Nanobody substitutions against a bacterial DUF488 family protein

The target is a bacterial DUF488 family protein, or possibly one domain of it: MRRPPGIRVKRAEDPPAADDGIRFLVDRNWPRHLRQEAISVDGWLRDLAPSAALWRRFKDRPDRWGEFLTRYFAELDAKRRLWWPLAQAARKERVTLLYSTRDPLHNCAVALRQYLFAKLSSPGFLYRNSAKN

The starting nanobody, numbered sequentially along the chain, is: EVQLVESGGGLVQAGGSLGLSCSASGLILRFNTTGWYRQAPGKQREFVARISYAGDITYADTVKGRFTISRDNAKNTVYLQMNSLKPEDTAVYYCSSTRTPRADYWGQGTLVTVSS

Predicted starting complex, target first:
């Protein structure tokens, strides 16, 4: 099988798959309904999740998803040191982003995947890394 | 199952050097914040050094300039190089790594004794 690794999104409660690769929970808070042993993760991306104020404002507003993405991506732009290692891993290995919220289409993992994919596809991505901090 | 195993402790004379290592299984150190703490007899456990998954390094003021933390991602190992050791550095040194909000993982510790 010759395919580039991708970024997968899964519900945290779903069983781990053999090809999930490196598994990250994307949530500001650990889900209270899940015990720590109930989720197999390699890391917890709490600092890459949307801010509490942003999430509270938009978590029940899928009709404003585009506005949420704009504001969330602005937060992520300030956090390159935190997402850069994740982006580098996604070039070489499967990365699975886990979410614990109800909506499978409008959640932090979906948004972060979209951000990372856009950054990895950007013409300036490699240039910025080689020339600047 | 997550295991952190420290090694490299021992007896050393003041002014000497000692290198500690922390090997991990069941935990990928490059994606987690990992560090060193120490506890002297009769004292509270105190922070020594930490390296974040993004590579940011922090030292306690009492060890700055003498101790160096580093990480070898290929060996899944974190190191603490201790130079210019003083008797006050005598302690059990613990490796710690955080993966979840209440699951700080700890090794069993390695004893460092610095004689005058």
């Amino acid at each position: 099988m010759r395919r580039p690794p991708g970024i997968r999104v899964k519900r945290a409660e779903d069983p781990p798959a053999a090809d999930d690769g490196i598994r990250f929970l994307v949530d500001r808070n650990w889900p209270r309904h899940l015990r720590q042993e109930a989720i197999s993760v390699d890391g917890w991306l709490r600092d890459l999740a949307p801010s509490a104020a942003l999430w509270r404002r938009f978590k029940d507003r899928p009709d404003r998803w585009g506005e949420f993405l704009t504001r969330y991506f602005a937060e992520l732009d300030a956090k390159r040191r935190l997402w850069w290692p994740l982006a580098q891993a996604a070039r070489k290995e499967r990365v699975t982003l886990l979410y614990s919220t109800r909506d499978p289409l409008h959640n932090c993992a979906v948004a972060l995947r979209q951000y990372l994919f856009a950054k990895l596809s950007s013409p300036g991505f490699l240039y910025r890394n080689s020339a600047k901090n | 199952e997550v295991q952190l195993v420290e090694s490299g402790g021992g007896l050393v004379q003041a002014g000497g050097s000692l290198g500690l290592s922390c090997s991990a299984s069941g935990l990928i150190l490059r994606f987690n914040t990992t560090g060193w703490y120490r506890q002297a007899p009769g004292k509270q456990r105190e922070f020594v050094a930490r390296i974040s998954y993004a590579g940011d390094i922090t030292y306690a003021d009492t060890v700055k300039g003498r101790f160096t933390i580093s990480r070898d991602n290929a060996k899944n190992t974190v190191y603490l190089q201790m130079n210019s050791l003083k008797p006050e550095d005598t302690a059990v040194y613990y490796c710690s790594s955080t993966r979840t909000p209440r699951a700080d993982y700890w090794g069993q510790g390695t004893l460092v004794t610095v004689s005058s």

All structures and binding effects here come from computation, not measurement.

Candidate 1 makes p.Phe31Met in the binder's CDR1 loop and p.Pro101Asn in CDR3. Phe31 rests against target Phe24 and Ala89, and Pro101 against target Trp30 and Trp44. The variant's affinity is estimated to be lower than that of the running best, the starting design. It cannot be placed reliably on the target, but trading rigid rings for a flexible chain and a polar amide may weaken both hydrophobic contacts.

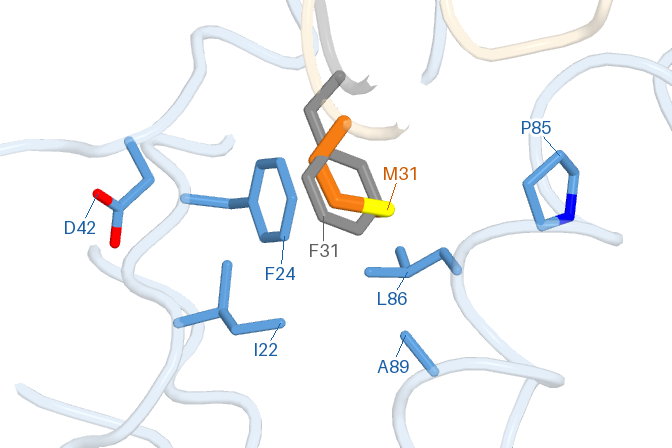
The p.Phe31Met site, with the old side chain gray, the new one orange, and target residues including Phe24 and Ala89 blue. The close-ups each come from a single predicted structure, whose polar contacts are dashed; the text counts only contacts that most of the models share.

Candidate 2 combines p.Phe31Ile and p.Pro101Leu, at the same hydrophobic contacts, with p.Asp56Glu in CDR2, where Asp56 forms a salt bridge with target Arg81. Predicted binding is down versus the running best. The new contacts are uncertain. Since charge and hydrophobic character are preserved, side-chain shape or length may matter at one or more of these positions.

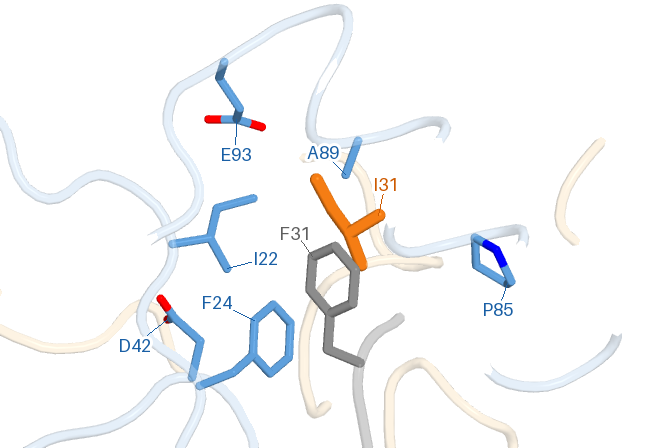
The p.Phe31Ile substitution with target Ile22, Phe24, Pro85 and Ala89.

Candidate 3 carries p.Phe31Tyr, p.Tyr53His and p.Pro101Val. Tyr53, in CDR2, lies against target Leu82 and hydrogen-bonds to its backbone. Judged against the running best, the variant's modelled hold is looser. No dependable bound arrangement emerges. A hydroxyl at 31 and a smaller, more polar ring at 53 could both suit their nonpolar surroundings poorly.

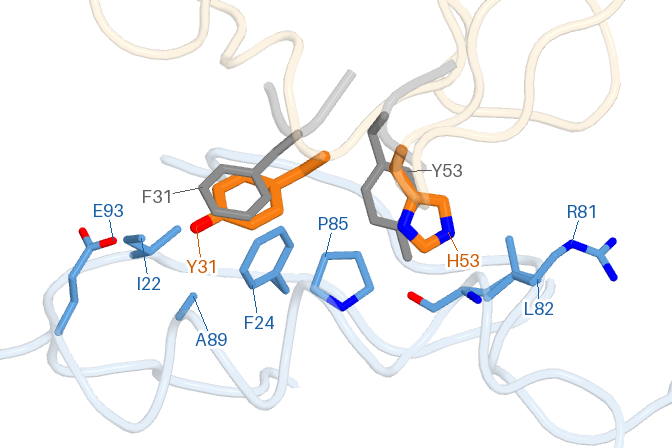
The p.Phe31Tyr and p.Tyr53His substitutions with target Phe24, Leu82, Pro85 and Ala89.

Candidate 4 makes p.Phe31Val, p.Arg99Pro and p.Pro101Ile. Besides the two hydrophobic contacts, this alters CDR3 where Arg99 leans on target Val41 and Asp42. Affinity is estimated to be lower than that of the running best. The geometry is unresolved, though valine offers less surface than phenylalanine, and moving a proline may reshape CDR3.

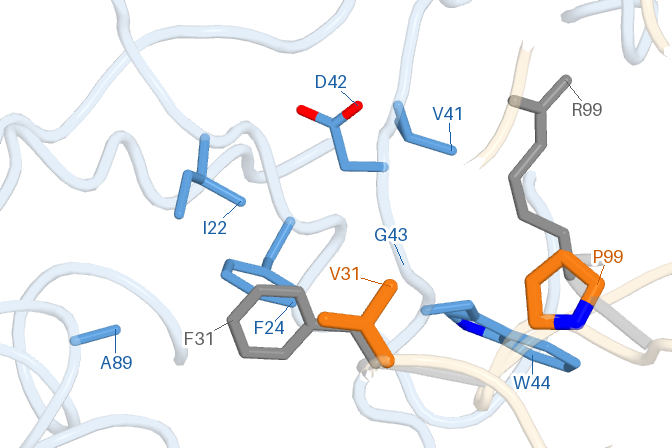
The p.Phe31Val and p.Arg99Pro substitutions, overlaid on the earlier design's pose, with target Phe24, Val41, Asp42 and Ala89.

Candidate 5 changes a stretch of CDR3 with p.Pro101Tyr, p.Arg102Phe and p.Ala103Asn. Pro101 meets target Trp30 and Trp44, Arg102 grazes target Gln36, and Ala103 has no lasting partner. Computed binding is down versus the running best. The model does not settle on a placement; the added aromatic rings may be too bulky beside the target's tryptophans.

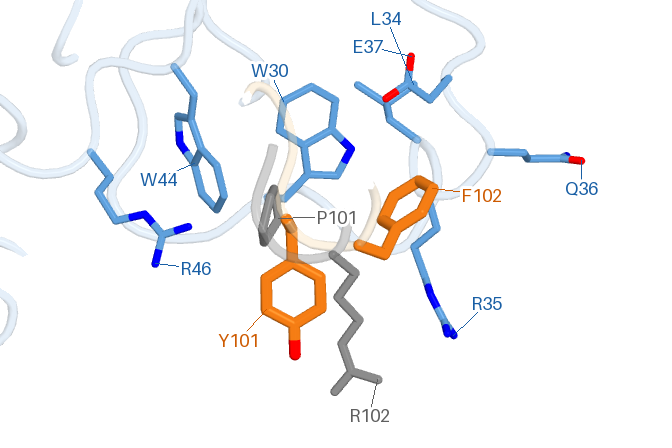
The p.Pro101Tyr and p.Arg102Phe substitutions with target Trp30, Arg35, Gln36 and Trp44.

Candidate 6 pairs p.Asn32Asp with p.Arg99Ser. Asn32, in CDR1, hydrogen-bonds to the backbone of target Asp42, a residue Arg99 also touches. The predicted hold is looser than that of the running best. Its contacts cannot be assigned, but adding a negative charge and removing a positive one near an aspartate is plausibly unfavorable.

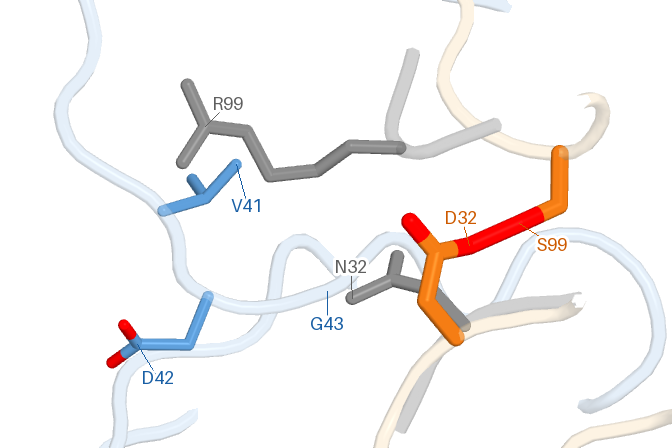
The p.Arg99Ser and p.Asn32Asp substitutions, overlaid on the earlier design's pose, with target Val41, Asp42 and Gly43.

Candidate 7 applies p.Phe31Lys and p.Pro101Val to the residues facing target Phe24 and Ala89, and Trp30 and Trp44, respectively. Estimated affinity is lower than that of the running best. The binding mode is unclear. Lysine would bring a charge into a nonpolar patch, though the lost proline may also contribute.

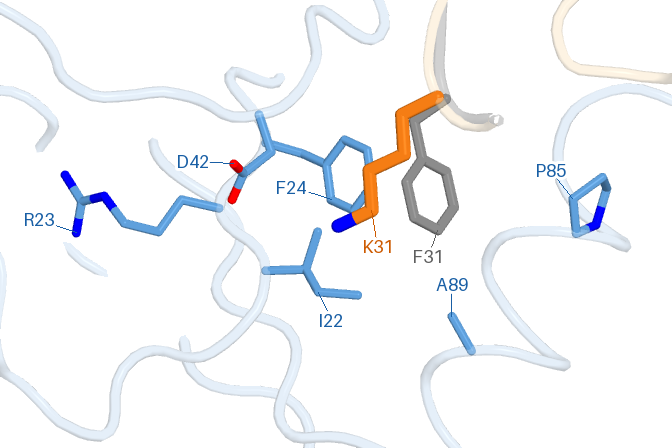
The p.Phe31Lys substitution, overlaid on the earlier design's pose, with target Phe24, Pro85 and Ala89.

Candidate 8 alters those same contacts with p.Phe31Tyr and p.Pro101Gly. Modelled binding is down versus the running best. There is no trustworthy structure to inspect, but glycine presumably removes surface from beside the target's tryptophans and makes CDR3 more flexible.

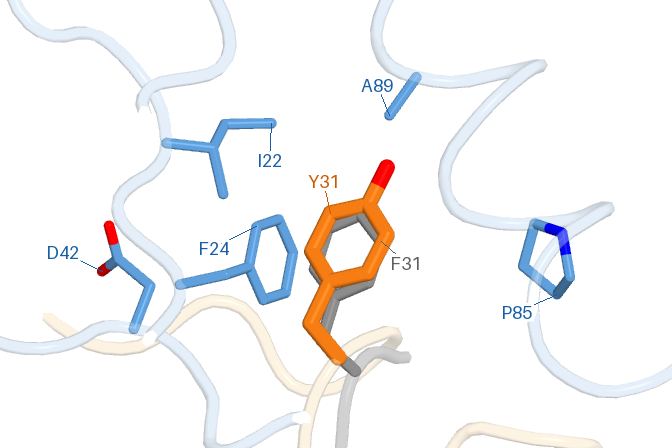
The p.Phe31Tyr substitution with target Ile22, Phe24, Pro85 and Ala89.

Candidate 9 makes p.Phe31Val and p.Tyr53Ile, replacing the ring against target Phe24 and Ala89 and the ring against target Leu82. Judged against the running best, its hold is predicted to be looser. Its placement is uncertain. Both new side chains probably reach less far, and isoleucine has no hydroxyl to offer the target's backbone.

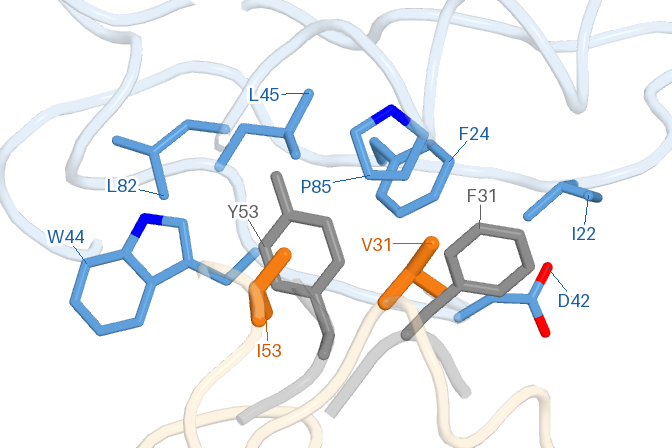
The p.Phe31Val and p.Tyr53Ile substitutions with target Phe24, Leu45, Leu82 and Pro85.

Candidate 10 carries p.Phe31Trp, p.Thr100Ala and p.Ala103Thr. Phe31 touches target Phe24 and Ala89, while in CDR3 Thr100 touches target Trp30 and Ala103 has no lasting partner. Affinity is estimated to be far higher than that of the running best, and all three substitutions are carried forward.

Trp31 keeps the old contacts and extends to Pro85 and Leu86 on a target helix. Ala100 sits against target Trp30 and Gln36, and Thr103 hydrogen-bonds to that glutamine. The larger indole ring probably fills the hydrophobic patch more fully while CDR3 gains a polar anchor, but the individual contributions cannot be separated.

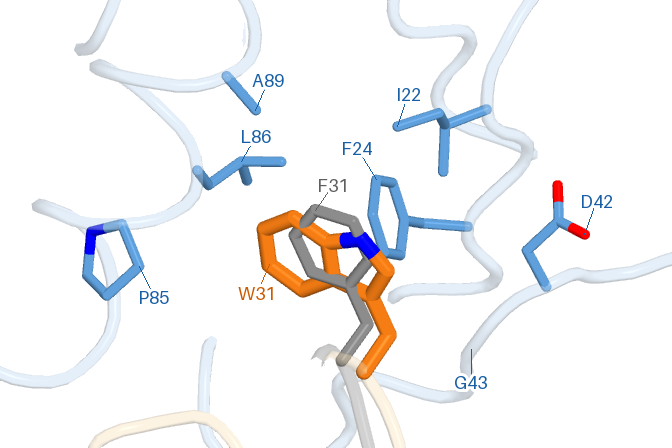
The p.Phe31Trp substitution with target Phe24, Pro85, Leu86 and Ala89.

Candidate 11 makes p.Asn32Tyr, p.Asp56Lys and p.Thr103Gln. The old residues make polar contacts with the target's Asp42 backbone, Arg81 and Gln36, respectively. Predicted binding is sharply down versus the running best. The complex cannot be modelled with confidence. Lysine would turn a salt bridge into a repulsion, and the larger residues at 32 and 103 may fit poorly.

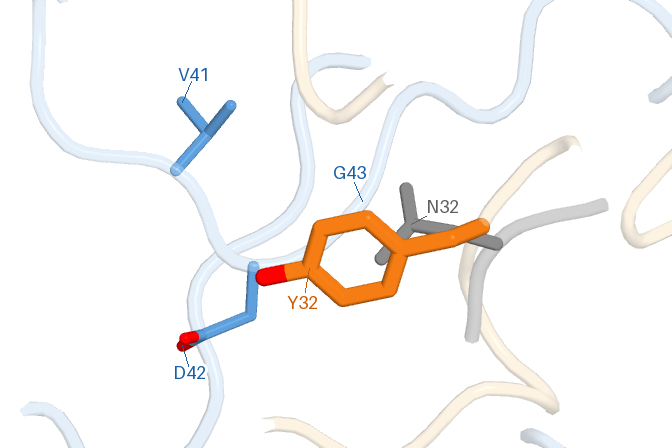
The p.Asn32Tyr substitution with target Val41, Asp42 and Gly43.

Candidate 12 pairs p.Asn32Leu with p.Gly55Pro. Asn32 hydrogen-bonds to the target's Asp42 backbone, and Gly55 in CDR2 only brushes target Arg81. Judged against the running best, the modelled hold is firmer, and both substitutions are kept.

Leu32 loses the hydrogen bond and just skims target Asp42 and Gly43, while the backbone of Pro55 now hydrogen-bonds to target Arg81. Proline may hold CDR2 in a shape that presents its carbonyl to the arginine. The bond at 32 appears dispensable here, though whether leucine itself helps is unknown.

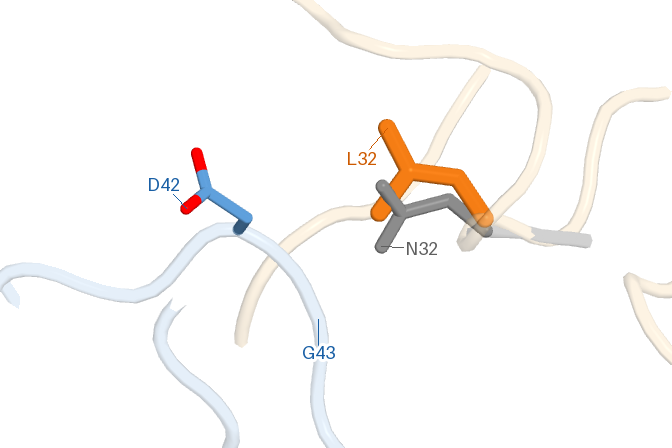
The p.Asn32Leu substitution with target Asp42 and Gly43.

Candidate 13 makes p.Pro55Leu and p.Arg99Gly, at the backbone bond to target Arg81 and the contact with target Val41. Affinity is estimated to be far lower than that of the running best. Leu55 has no persistent contact, and Gly99 makes only glancing ones with target Trp30, Val41 and Trp44. Both loops probably become more mobile, and glycine has no side chain to lay against the valine.

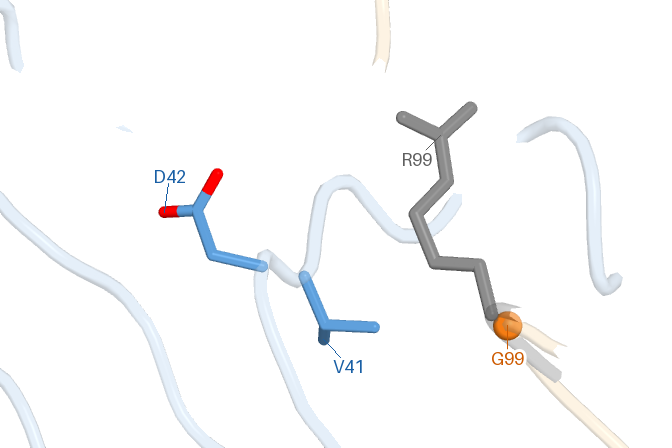
The p.Arg99Gly substitution with target Val41 and Asp42.

Candidate 14 combines p.Trp31Phe, p.Arg99Ile and p.Arg102His. Trp31 spans target Phe24, Pro85, Leu86 and Ala89, Arg99 meets target Val41, and Arg102 grazes target Gln36. Computed binding is steeply down versus the running best. No reliable contacts can be read. The result fits a need for the larger ring at 31, although either CDR3 substitution could also be responsible.

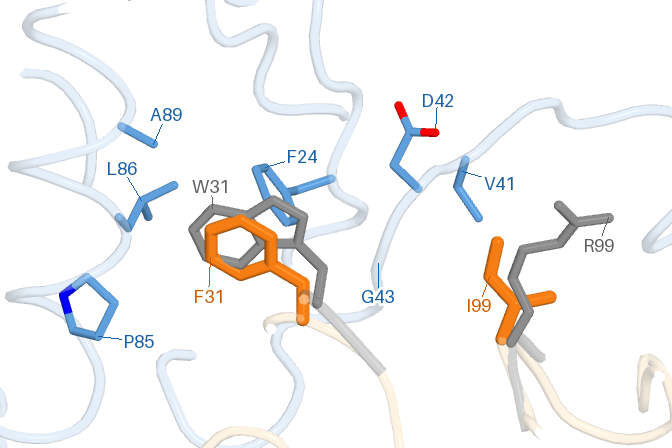
The p.Trp31Phe and p.Arg99Ile substitutions with target Phe24, Val41, Pro85, Leu86 and Ala89.

Candidate 15 makes p.Ile28Ser and p.Thr33Pro in CDR1. Ile28 lies against target Asp42, and Thr33 has no regular contact with the target. The predicted hold is firmer than that of the running best, and both substitutions are carried forward. Neither new residue touches the target consistently, so contacts do not explain the gain. Proline might stiffen the loop bearing Trp31, or removing a hydrophobic group from beside the target's aspartate might help.

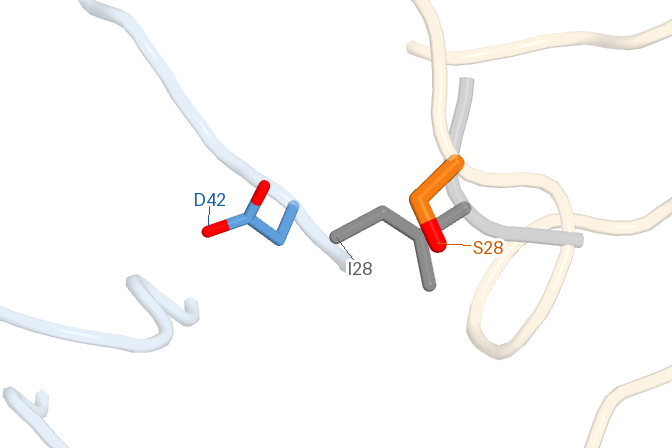
The p.Ile28Ser substitution with target Asp42.

Candidate 16 pairs p.Tyr53Ile with p.Asp56Ser. In the running best, Tyr53 nestles against target Leu45, Leu82 and Pro85 and hydrogen-bonds to the Leu82 backbone, while Asp56 pairs with target Arg81. Affinity is estimated to be far lower than that of the running best. Ile53 scarcely reaches target Leu45 and Leu82, and Ser56 has no stable partner. Binder Ala54 gains contact with target Leu82, apparently too little to replace the ring, hydrogen bond and salt bridge.

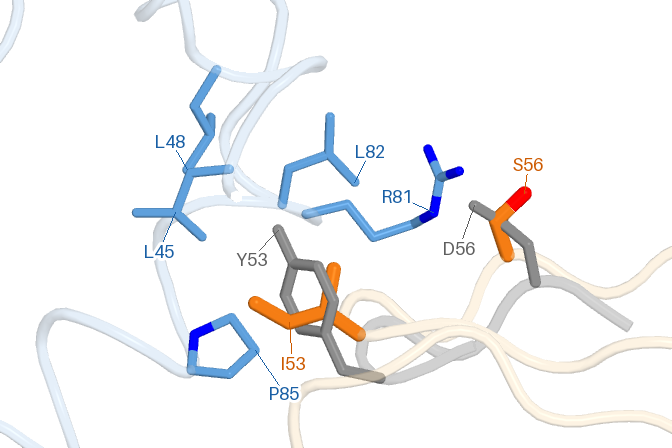
The p.Tyr53Ile and p.Asp56Ser substitutions with target Leu45, Arg81, Leu82 and Pro85.

The overall best is candidate 15, which carries p.Ile28Ser, p.Phe31Trp, p.Asn32Leu, p.Thr33Pro, p.Gly55Pro, p.Thr100Ala and p.Ala103Thr. It is predicted to bind far better than the starting design, and its interface is modelled with confidence.

Its sequence is: EVQLVESGGGLVQAGGSLGLSCSASGLSLRWLPTGWYRQAPGKQREFVARISYAPDITYADTVKGRFTISRDNAKNTVYLQMNSLKPEDTAVYYCSSTRAPRTDYWGQGTLVTVSS

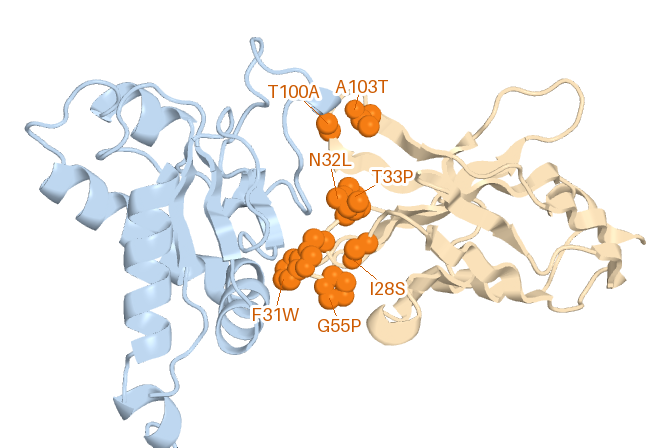
The whole final complex, with the target pale blue, the binder pale orange, and side chains that differ from the start as orange spheres.

Against this target, the predictions favor large aromatic side chains on the hydrophobic surface around the target's Pro85. Binder Trp31 covers target Ile22, Phe24, Pro85, Leu86 and Ala89, and binder Tyr53 covers target Leu45, Leu82 and Pro85 while bonding to the Leu82 backbone. Beside them, the favored designs keep an acidic Asp56 opposite target Arg81. Prolines at binder positions 33 and 55 accompany predicted gains, possibly by stiffening the loops, though neither is tested alone.

In CDR3, the predictions favor the long Arg99 against target Val41, compact Ala100 and Pro101 at the patch formed by target Trp30 and Trp44, and a small hydrogen-bonding Thr103 for target Gln36. Binder Arg102 ends up near the like charge of target Arg35, a possible weak point. The changes to avoid, all seen only in combinations, are smaller or more polar residues at 31, loss of the tyrosine at 53, removal or reversal of the charge at 56, and replacement of Pro55, Arg99 or Pro101.